Mutating a nanobody against a bacterial cysteine-rich domain-containing protein

The target was a bacterial cysteine-rich domain-containing protein, or possibly one domain of it. Its site spanned helices and loops and mixed hydrophobic, polar and charged side chains.

Target sequence: MHPLIDKQTVKLIRQTGATFANAPDRKEILEQHGLPCDQKAENVIVTGCQILPAMPRVLQALAWVFDRAGFSYTFLSEEYCCGNNLYRPAIKAKDQEALAECQDLSKAFVEQNINKARQLGASRLVIFCSPCYPIYKHAFPDENIVFYPTAIEECLPSLERDMDIDYYAGCYRLHKKFAPVPMDLKGVSKCFSKIKGLGVHSISAPQCCYKPEGAAHMMNSVQTRTMVHVCTGCYFQALMNAPKDEKEPLNILMLPEFIDNILQEAKS

The binder was a 115-residue nanobody, numbered here sequentially and not by an antibody scheme.

Starting sequence: QVQLVESGGALVQPGGSLRLSCAASGFTFGFWESRWYRQAPGKEREWVAGMNPFTGSTSYEDSVKGRFTISRDDARNTVYLQMNSLKPEDTAVYYCNVIGDFDYWGQGTQVTVSS

Computed backbone of the complex, before any changes:
């Protein structure tokens, strides 16, 4: 194995599907939150490693959006991480041999999830984990794989809401650094376009939000009281860097939470 | 700027104890697994211990199980490695790291176990 590749992380993904030891029981979390798992469905939702144990309510919001539309979906009780965390040393070193080996490892990992989806009769994978999307598309270009805002857009009626939001467009992880495949962000703009009266201030991401300068840029660019994220990592960084002790705290949401809020208000 | 600063390394006799610290600035350990690695002279860096960010559950390399304990103080943004019953084979430079950012390494802290 190339020296730039973290052997411990590869071992953990092979043993548990996650990048950390003693990973929480995915099935238990899914059931506790009323999320369907391992059901026959047209769409399998690939969550990634972090969002389900950290913020399962984000996935509940996604599920509520899907349920309102009669969208056929399931989660997996056993899901293998795409291995995106293995790539950082290779990307930083600009080492193409190490990068190619990371991509080969990822192909083996994500094939497990694709095989499970086929066994459940699914015709499509819906990728929630944003750095996973280019990895899946590169490894299996002929499979029906979409980024999750596309699935949300398919579930949306025409809506109306007079409000302004900040949309954080994402960091370098939403771009071609993992594989020569562009991120599919059309679904994001299509979701917003279905909401008449919505003003969207897009915040660019010239640097990774995990760097202090990137986090500062993200937070200093806010113009409204609502910030919408598509990437789990960017969402976590916004939560961790949000000003504390504010009388009116910034409302930081993942896209499913924002959409669910709009849909709930339209019913009333 | 992101910094990880390891401290607490020393020369100790076999059977002794040390507590290593890793202070982070520029990010928080929050949602990420904290890990300790070590590198002995002429060897590759090896994983020693990790802590699950969600449950606090710990894991260890076989040779240190029962002797080493990883812990975290979120208020101080600091990770610790308590090392007991030290052996000469524990001699190494010890580094802390977080999962998913393999390139943020400090200079490490030297632990030497010798009579």
């Amino acid at each position: 194995m190339h020296p730039l590749i973290d052997k411990q992380t590869v071992k953990l993904i092979r043993q548990t599907g996650a990048t950390f030891a003693n990973a929480p029981d995915r099935k238990e979390i899914l059931e506790q939150h009323g999320l369907p798992c391992d059901q026959k469905a047209e769409n399998v939702i690939v969550t990634g490693c972090q969002i389900l144990p950290a913020m399962p309510r984000v996935l509940q919001a996604l599920a509520w959006v899907f349920d309102r539309a009669g969208f056929s979906y399931t989660f997996l009780s056993e899901e293998y991480c795409c291995g995106n965390n293995l790539y950082r040393p290779a990307i930083k070193a600009k080492d193409q041999e190490a990068l190619a080996e990371c991509q080969d490892l990822s192909k083996a990992f994500v094939e497990q999830n694709i095989n499970k989806a086929r066994q459940l009769g699914a015709s499509r994978l819906v990728i929630f984990c944003s750095p996973c999307y280019p990895i899946y598309k590169h490894a299996f270009p002929d499979e029906n794989i979409v980024f999750y805002p596309t699935a949300i857009e398919e579930c949306l009626p025409s809506l109306e809401r007079d409000m302004d939001i900040d949309y954080y467009a994402g960091c370098y992880r939403l771009h071609k650094k993992f594989a020569p495949v562009p991120m599919d962000l059309k679904g994001v703009s299509k979701c917003f376009s279905k909401i008449k009266g919505l003003g969207v201030h897009s915040i660019s991401a010239p640097q990774c939000c995990y760097k202090p300068e990137g986090a500062a840029h993200m937070m200093n660019s806010v113009q409204t009281r609502t910030m919408v994220h598509v990437c789990t990592g960017c969402y976590f960084q916004a939560l961790m860097n949000a000003p504390k002790d504010e009388k009116e705290p910034l409302n930081i949401l993942m896209l499913p939470e924002f959409i669910d809020n709009i849909l709930q208000e339209a019913k009333s | 700027q992101v910094q990880l600063v390891e401290s607490g390394g020393a020369l100790v006799q076999p059977g002794g104890s040390l507590r290593l610290s890793c202070a982070a600035s520029g990010f928080t350990f929050g949602f990420w697994e904290s890990r300790w690695y070590r590198q002995a002279p002429g060897k590759e860096r090896e994983w020693v211990a990790g802590m699950n960010p969600f449950t606090g559950s710990t894991s260890y390399e076989d040779s240190v199980k029962g002797r080493f304990t990883i812990s975290r103080d979120d208020a101080r943004n600091t990770v610790y490695l308590q090392m007991n019953s030290l052996k000469p084979e524990d001699t190494a430079v010890y580094y802390c790291n977080v999962i998913g950012d393999f390139d943020y390494w400090g200079q490490g802290t030297q632990v030497t176990v010798s009579s």

All structures and binding effects described here were computed, not measured. Each candidate was made from, and compared with, the best design so far, called the template.

W32I, in CDR1, was predicted to bind worse. The tryptophan had packed against the target's Q50 and Y210, whereas isoleucine kept only Y210, probably being too small to span both.

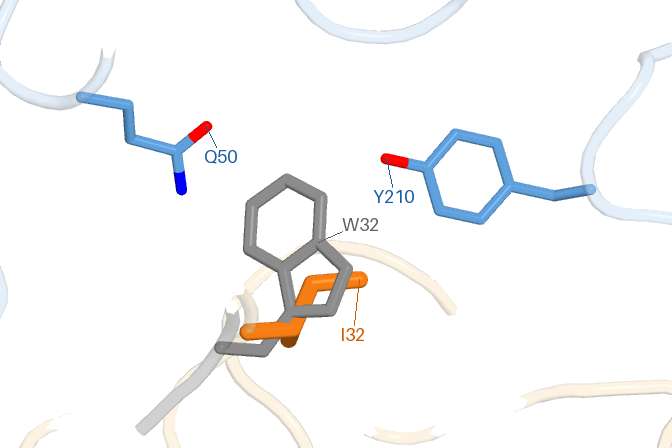
W32I beside target Q50 and Y210, with the old side chain gray, the new one orange and target residues blue. Only one of the repeated predictions is pictured each time, with dashes for its possible hydrogen bonds; the text follows the consensus of the predictions, so the two can differ.

In CDR2, F54W was predicted to diminish binding sharply. Phenylalanine had rested on a hydrophobic patch formed by target loop residues F20, P53 and A54. Tryptophan could not be placed reliably, and its larger ring may not have fitted.

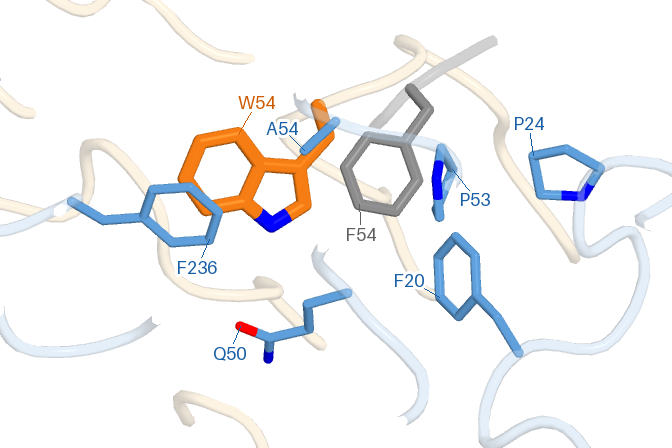
F54W with target F20, P53, A54 and their neighbours.

F54G, at the same position, was predicted to bind far worse. No dependable model emerged, but glycine has no side chain to cover that patch, suggesting that the ring's packing mattered.

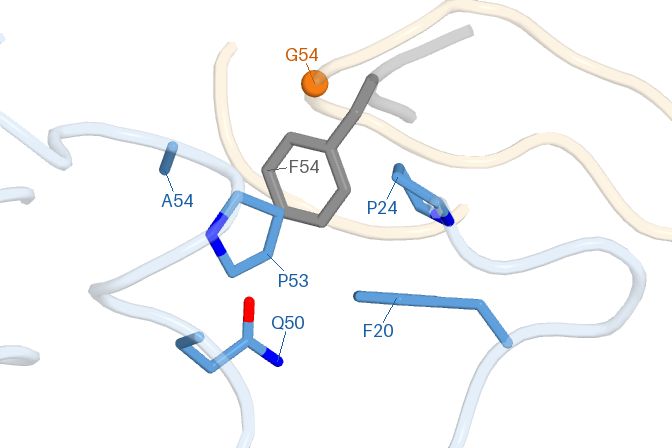
F54G with target F20, P24, Q50, P53 and A54.

The CDR1 mutation R35I was predicted to diminish binding greatly. Arginine had formed a salt bridge with target D6 and hydrogen bonds to T9 and the T19 backbone. The new pose was uncertain, but an isoleucine side chain can supply none of these.

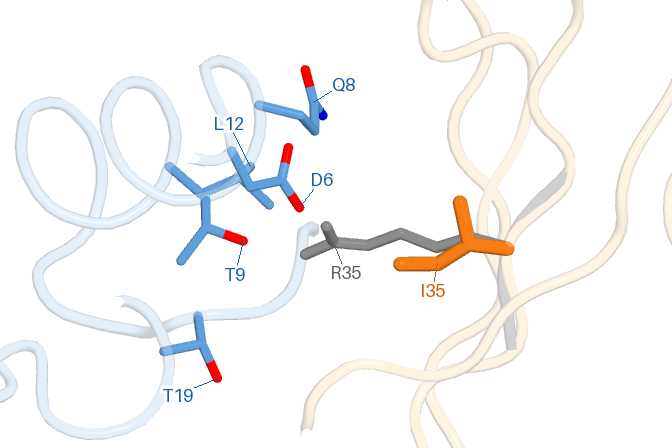
R35I laid onto the template's pose, near target D6, T9 and T19.

The candidate carrying S57W, in CDR2, was predicted to bind much worse. Serine had sat against target N22. Tryptophan found no convincing position, so crowding of that loop was only a plausible explanation.

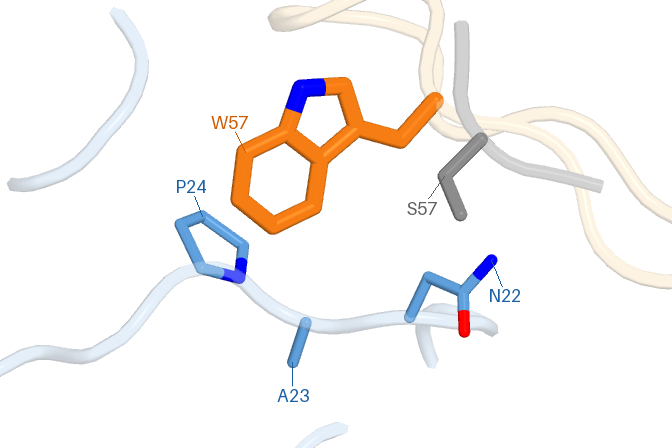
S57W beside target N22, A23 and P24.

F31M+D103E, pairing CDR1 and CDR3 mutations, was predicted to bind worse. Binder F31 had packed against target A54, F236 and M240, and binder D103 against P89. Neither replacement was placed with confidence. Losing an aromatic ring from a hydrophobic surface could have been costly, but this candidate did not separate the mutations.

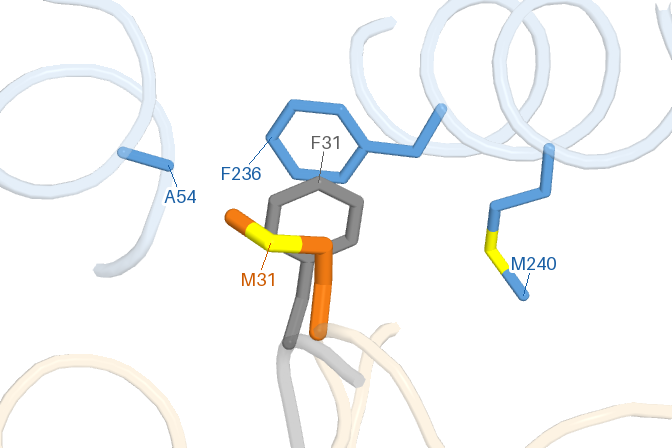
F31M with target A54, F236 and M240.

Together, N52L+G100H, in CDR2 and CDR3, were predicted to diminish binding severely. Binder N52 had touched target F20 and hydrogen-bonded to the backbone of A21 and N22, while G100 had grazed target N85 and R88. The new arrangement was unresolved. Leucine cannot make those side-chain bonds and histidine may have lacked room, so either could have contributed.

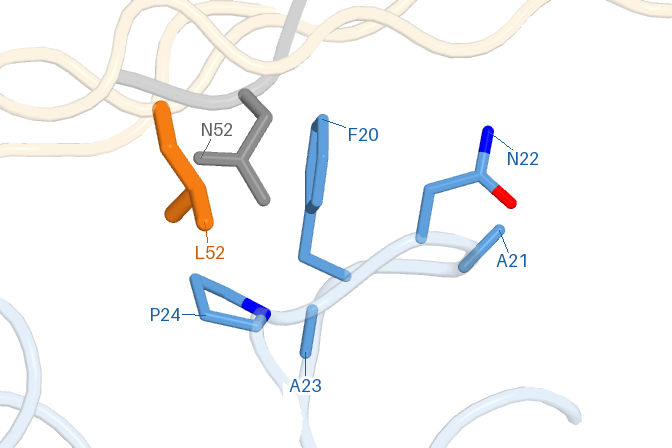
N52L with target F20, A21, N22 and their neighbours.

N52K+S57N, both in CDR2, was predicted to bind far worse. Both original residues had contacted target N22, and neither replacement had a trustworthy pose. Lysine was perhaps too long to reproduce asparagine's bonds to the backbone, though S57N could also have been responsible.

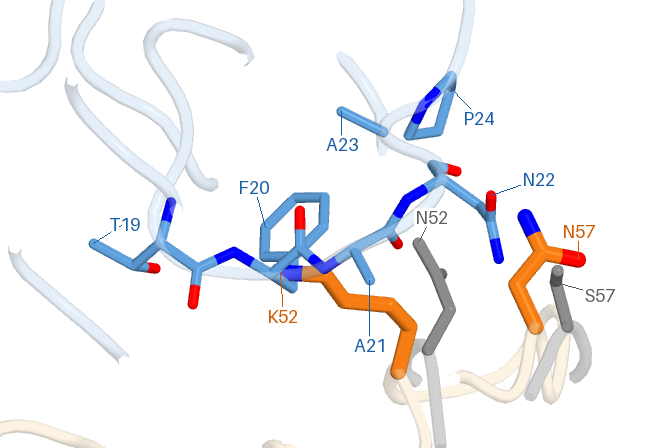
N52K+S57N laid onto the template's pose, along target T19 to P24.

Y104D, in CDR3, was predicted to boost binding greatly. Tyrosine had only brushed target K211, whereas aspartate formed a salt bridge with K92, and binder D101 gained packing against target R88. An acid apparently suited this basic part of the site better than a little-used ring. This candidate became the template.

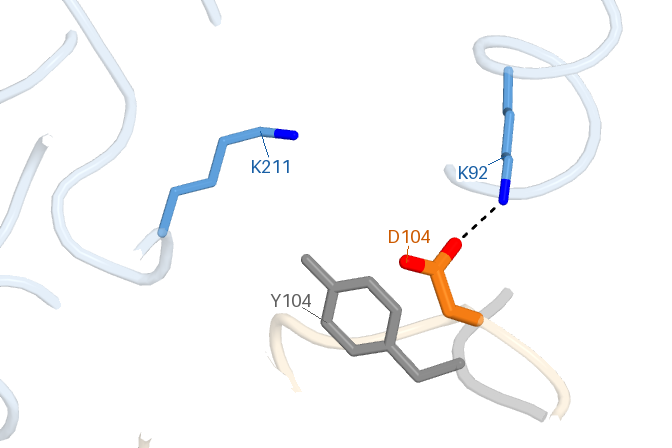
Y104D with target K92 and K211.

Back in CDR1, R35Y was predicted to bind far worse. Arginine's network with target D6, T9 and T19 gave way to an uncertain pose. Tyrosine can hydrogen-bond, but like isoleucine it lacks the positive charge that D6 probably favored.

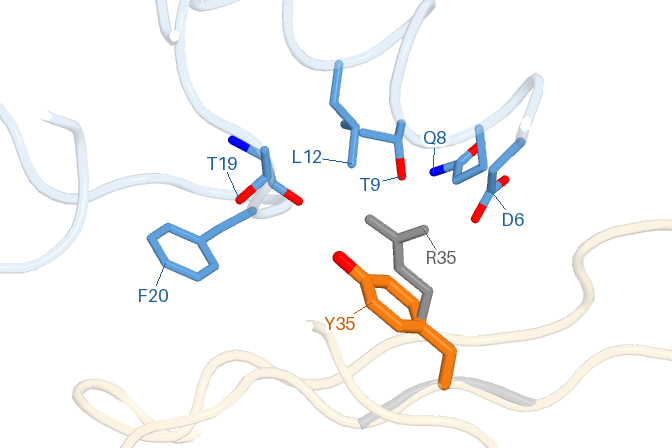
R35Y laid onto the template's pose, near target D6, T9 and T19.

The CDR3 pair G100A+D103E was predicted to boost binding. Binder D103 had packed against target R88 and P89. Glutamate instead formed salt bridges with R88 and K211, lay against R88 and K92, and made a backbone hydrogen bond to K92. Alanine only skimmed N85 and R88, giving up the backbone hydrogen bond to R88 that glycine made in the template. Elsewhere, binder D101 lost its packing and salt bridge with R88, while binder F31, W32 and F102 gained contact with target M55, F236 and D6, respectively.

Glutamate's extra reach was an attractive explanation, but D103E was never tested alone and had earlier been part of an unfavorable pair with F31M. Both G100A and D103E entered the template.

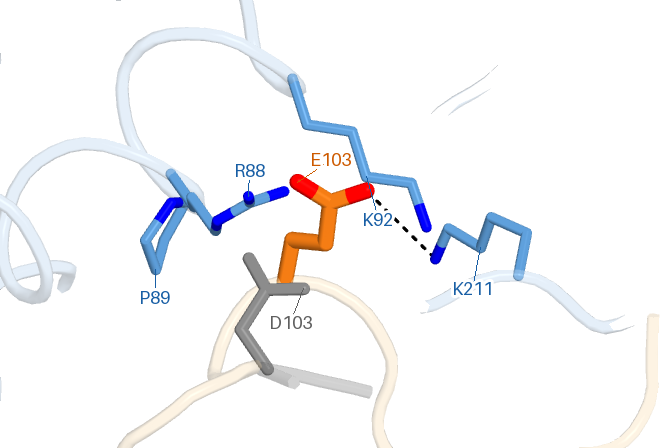
D103E with target R88, P89, K92 and K211.

With F54R in CDR2, the nanobody was predicted to bind much worse. Phenylalanine by now touched target Q50 as well as F20, P53 and A54, and arginine could not be placed securely. Alongside the tryptophan and glycine results, this suggested a need for a nonpolar side chain of about phenylalanine's size.

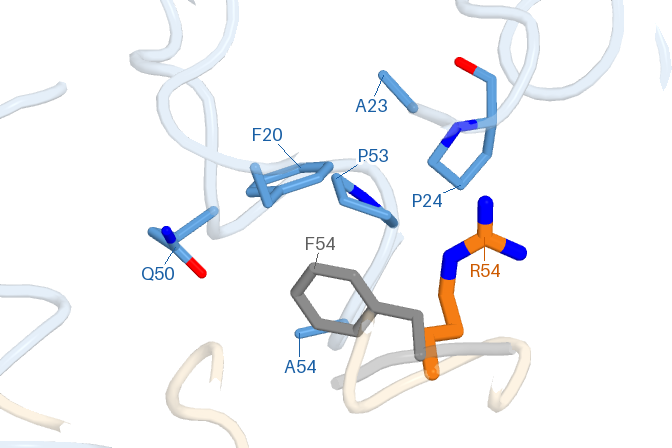
F54R laid onto the template's pose, near target F20, Q50, P53 and A54.

N52Q+F102I, in CDR2 and CDR3, was predicted to diminish binding sharply. Glutamine touched target F20 and kept the hydrogen bond to the N22 backbone, but lost the one to A21. Binder F102 had packed against target D6 and P89, whereas isoleucine made no lasting contact. Binder E103 also lost its backbone bond to K92. Each mutation gave something up, so neither could be singled out.

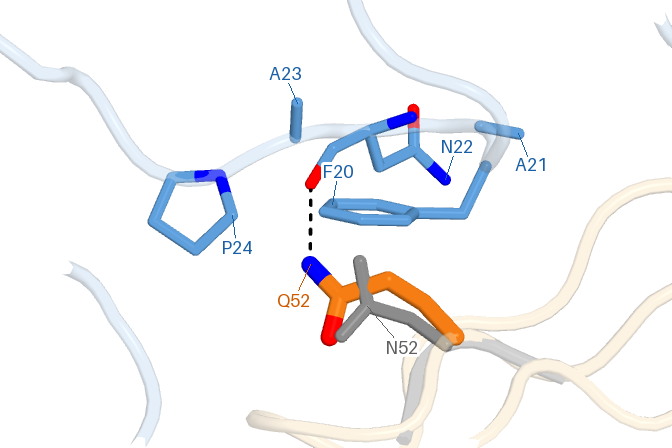
N52Q with target F20, A21, N22 and their neighbours.

I99V, in CDR3, was predicted to bind better. Isoleucine had packed against target T19 and made a backbone hydrogen bond to N85; the smaller valine packed against both without that bond. Binder R35 gained contact with target Q8, while binder W32 lost F236 and E103 lost its backbone bond to K92. These exchanges did not clearly explain the gain, but the mutation was carried forward.

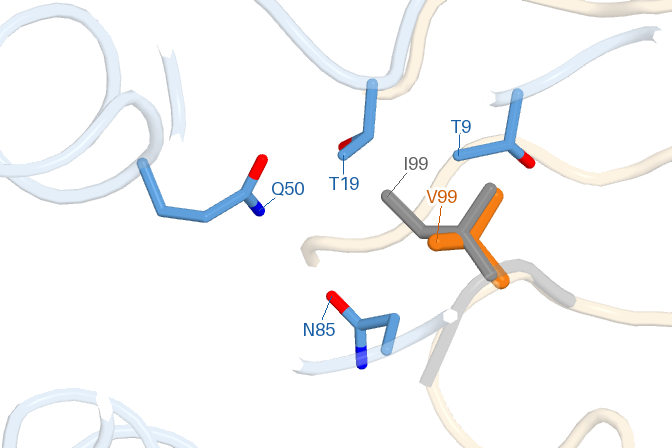
I99V with target T9, T19, Q50 and N85.

In CDR1, W32Y was predicted to diminish binding. Tyrosine retained the packing and hydrogen bond that tryptophan now made with target Y210 but, like isoleucine, lost Q50. Binder V99, F102 and E103 also lost packing against target T19, D6 and R88, respectively, although D104 gained some against K92. Tryptophan's broader ring again seemed useful.

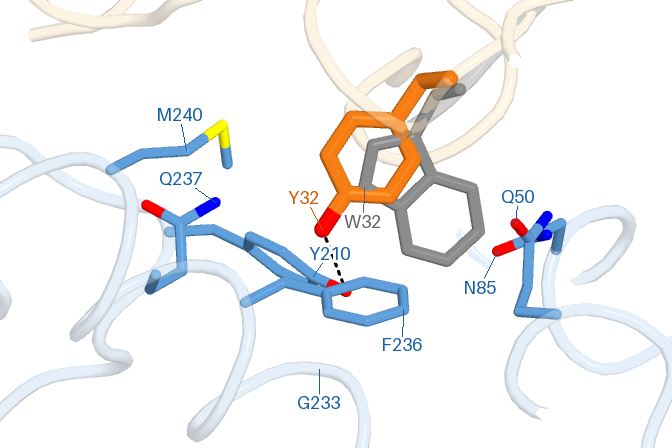
W32Y with target Q50, Y210, F236 and their neighbours.

The best design overall was I99V+G100A+D103E+Y104D, with every mutation in CDR3. It was predicted to bind far better than the starting nanobody, and its interface was modelled with confidence.

Final sequence: QVQLVESGGALVQPGGSLRLSCAASGFTFGFWESRWYRQAPGKEREWVAGMNPFTGSTSYEDSVKGRFTISRDDARNTVYLQMNSLKPEDTAVYYCNVVADFEDWGQGTQVTVSS

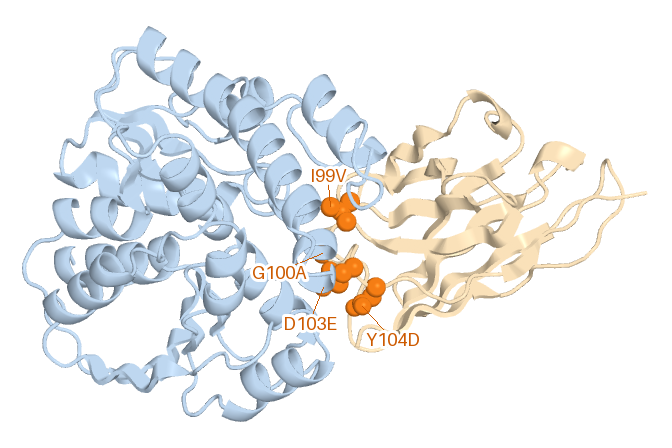
The final complex, with the target pale blue, the binder pale orange and the mutated side chains as orange spheres.

For this target, the predictions favored a binder with aromatic side chains on the less polar surfaces: F54 on the patch around target F20 and P53, W32 across Q50 and Y210, and probably F31 and F102, which were mutated only in pairs. They favored R35 opposite target D6, a small residue at 57 and, less certainly, N52 against the A21 and N22 backbone. In CDR3 they preferred valine at 99 and acids facing target R88, K92 and K211, most clearly D104, with E103 supported only in company with A100. They argued against shrinking W32, resizing or charging F54, removing the charge at 35 and adding bulk at 57.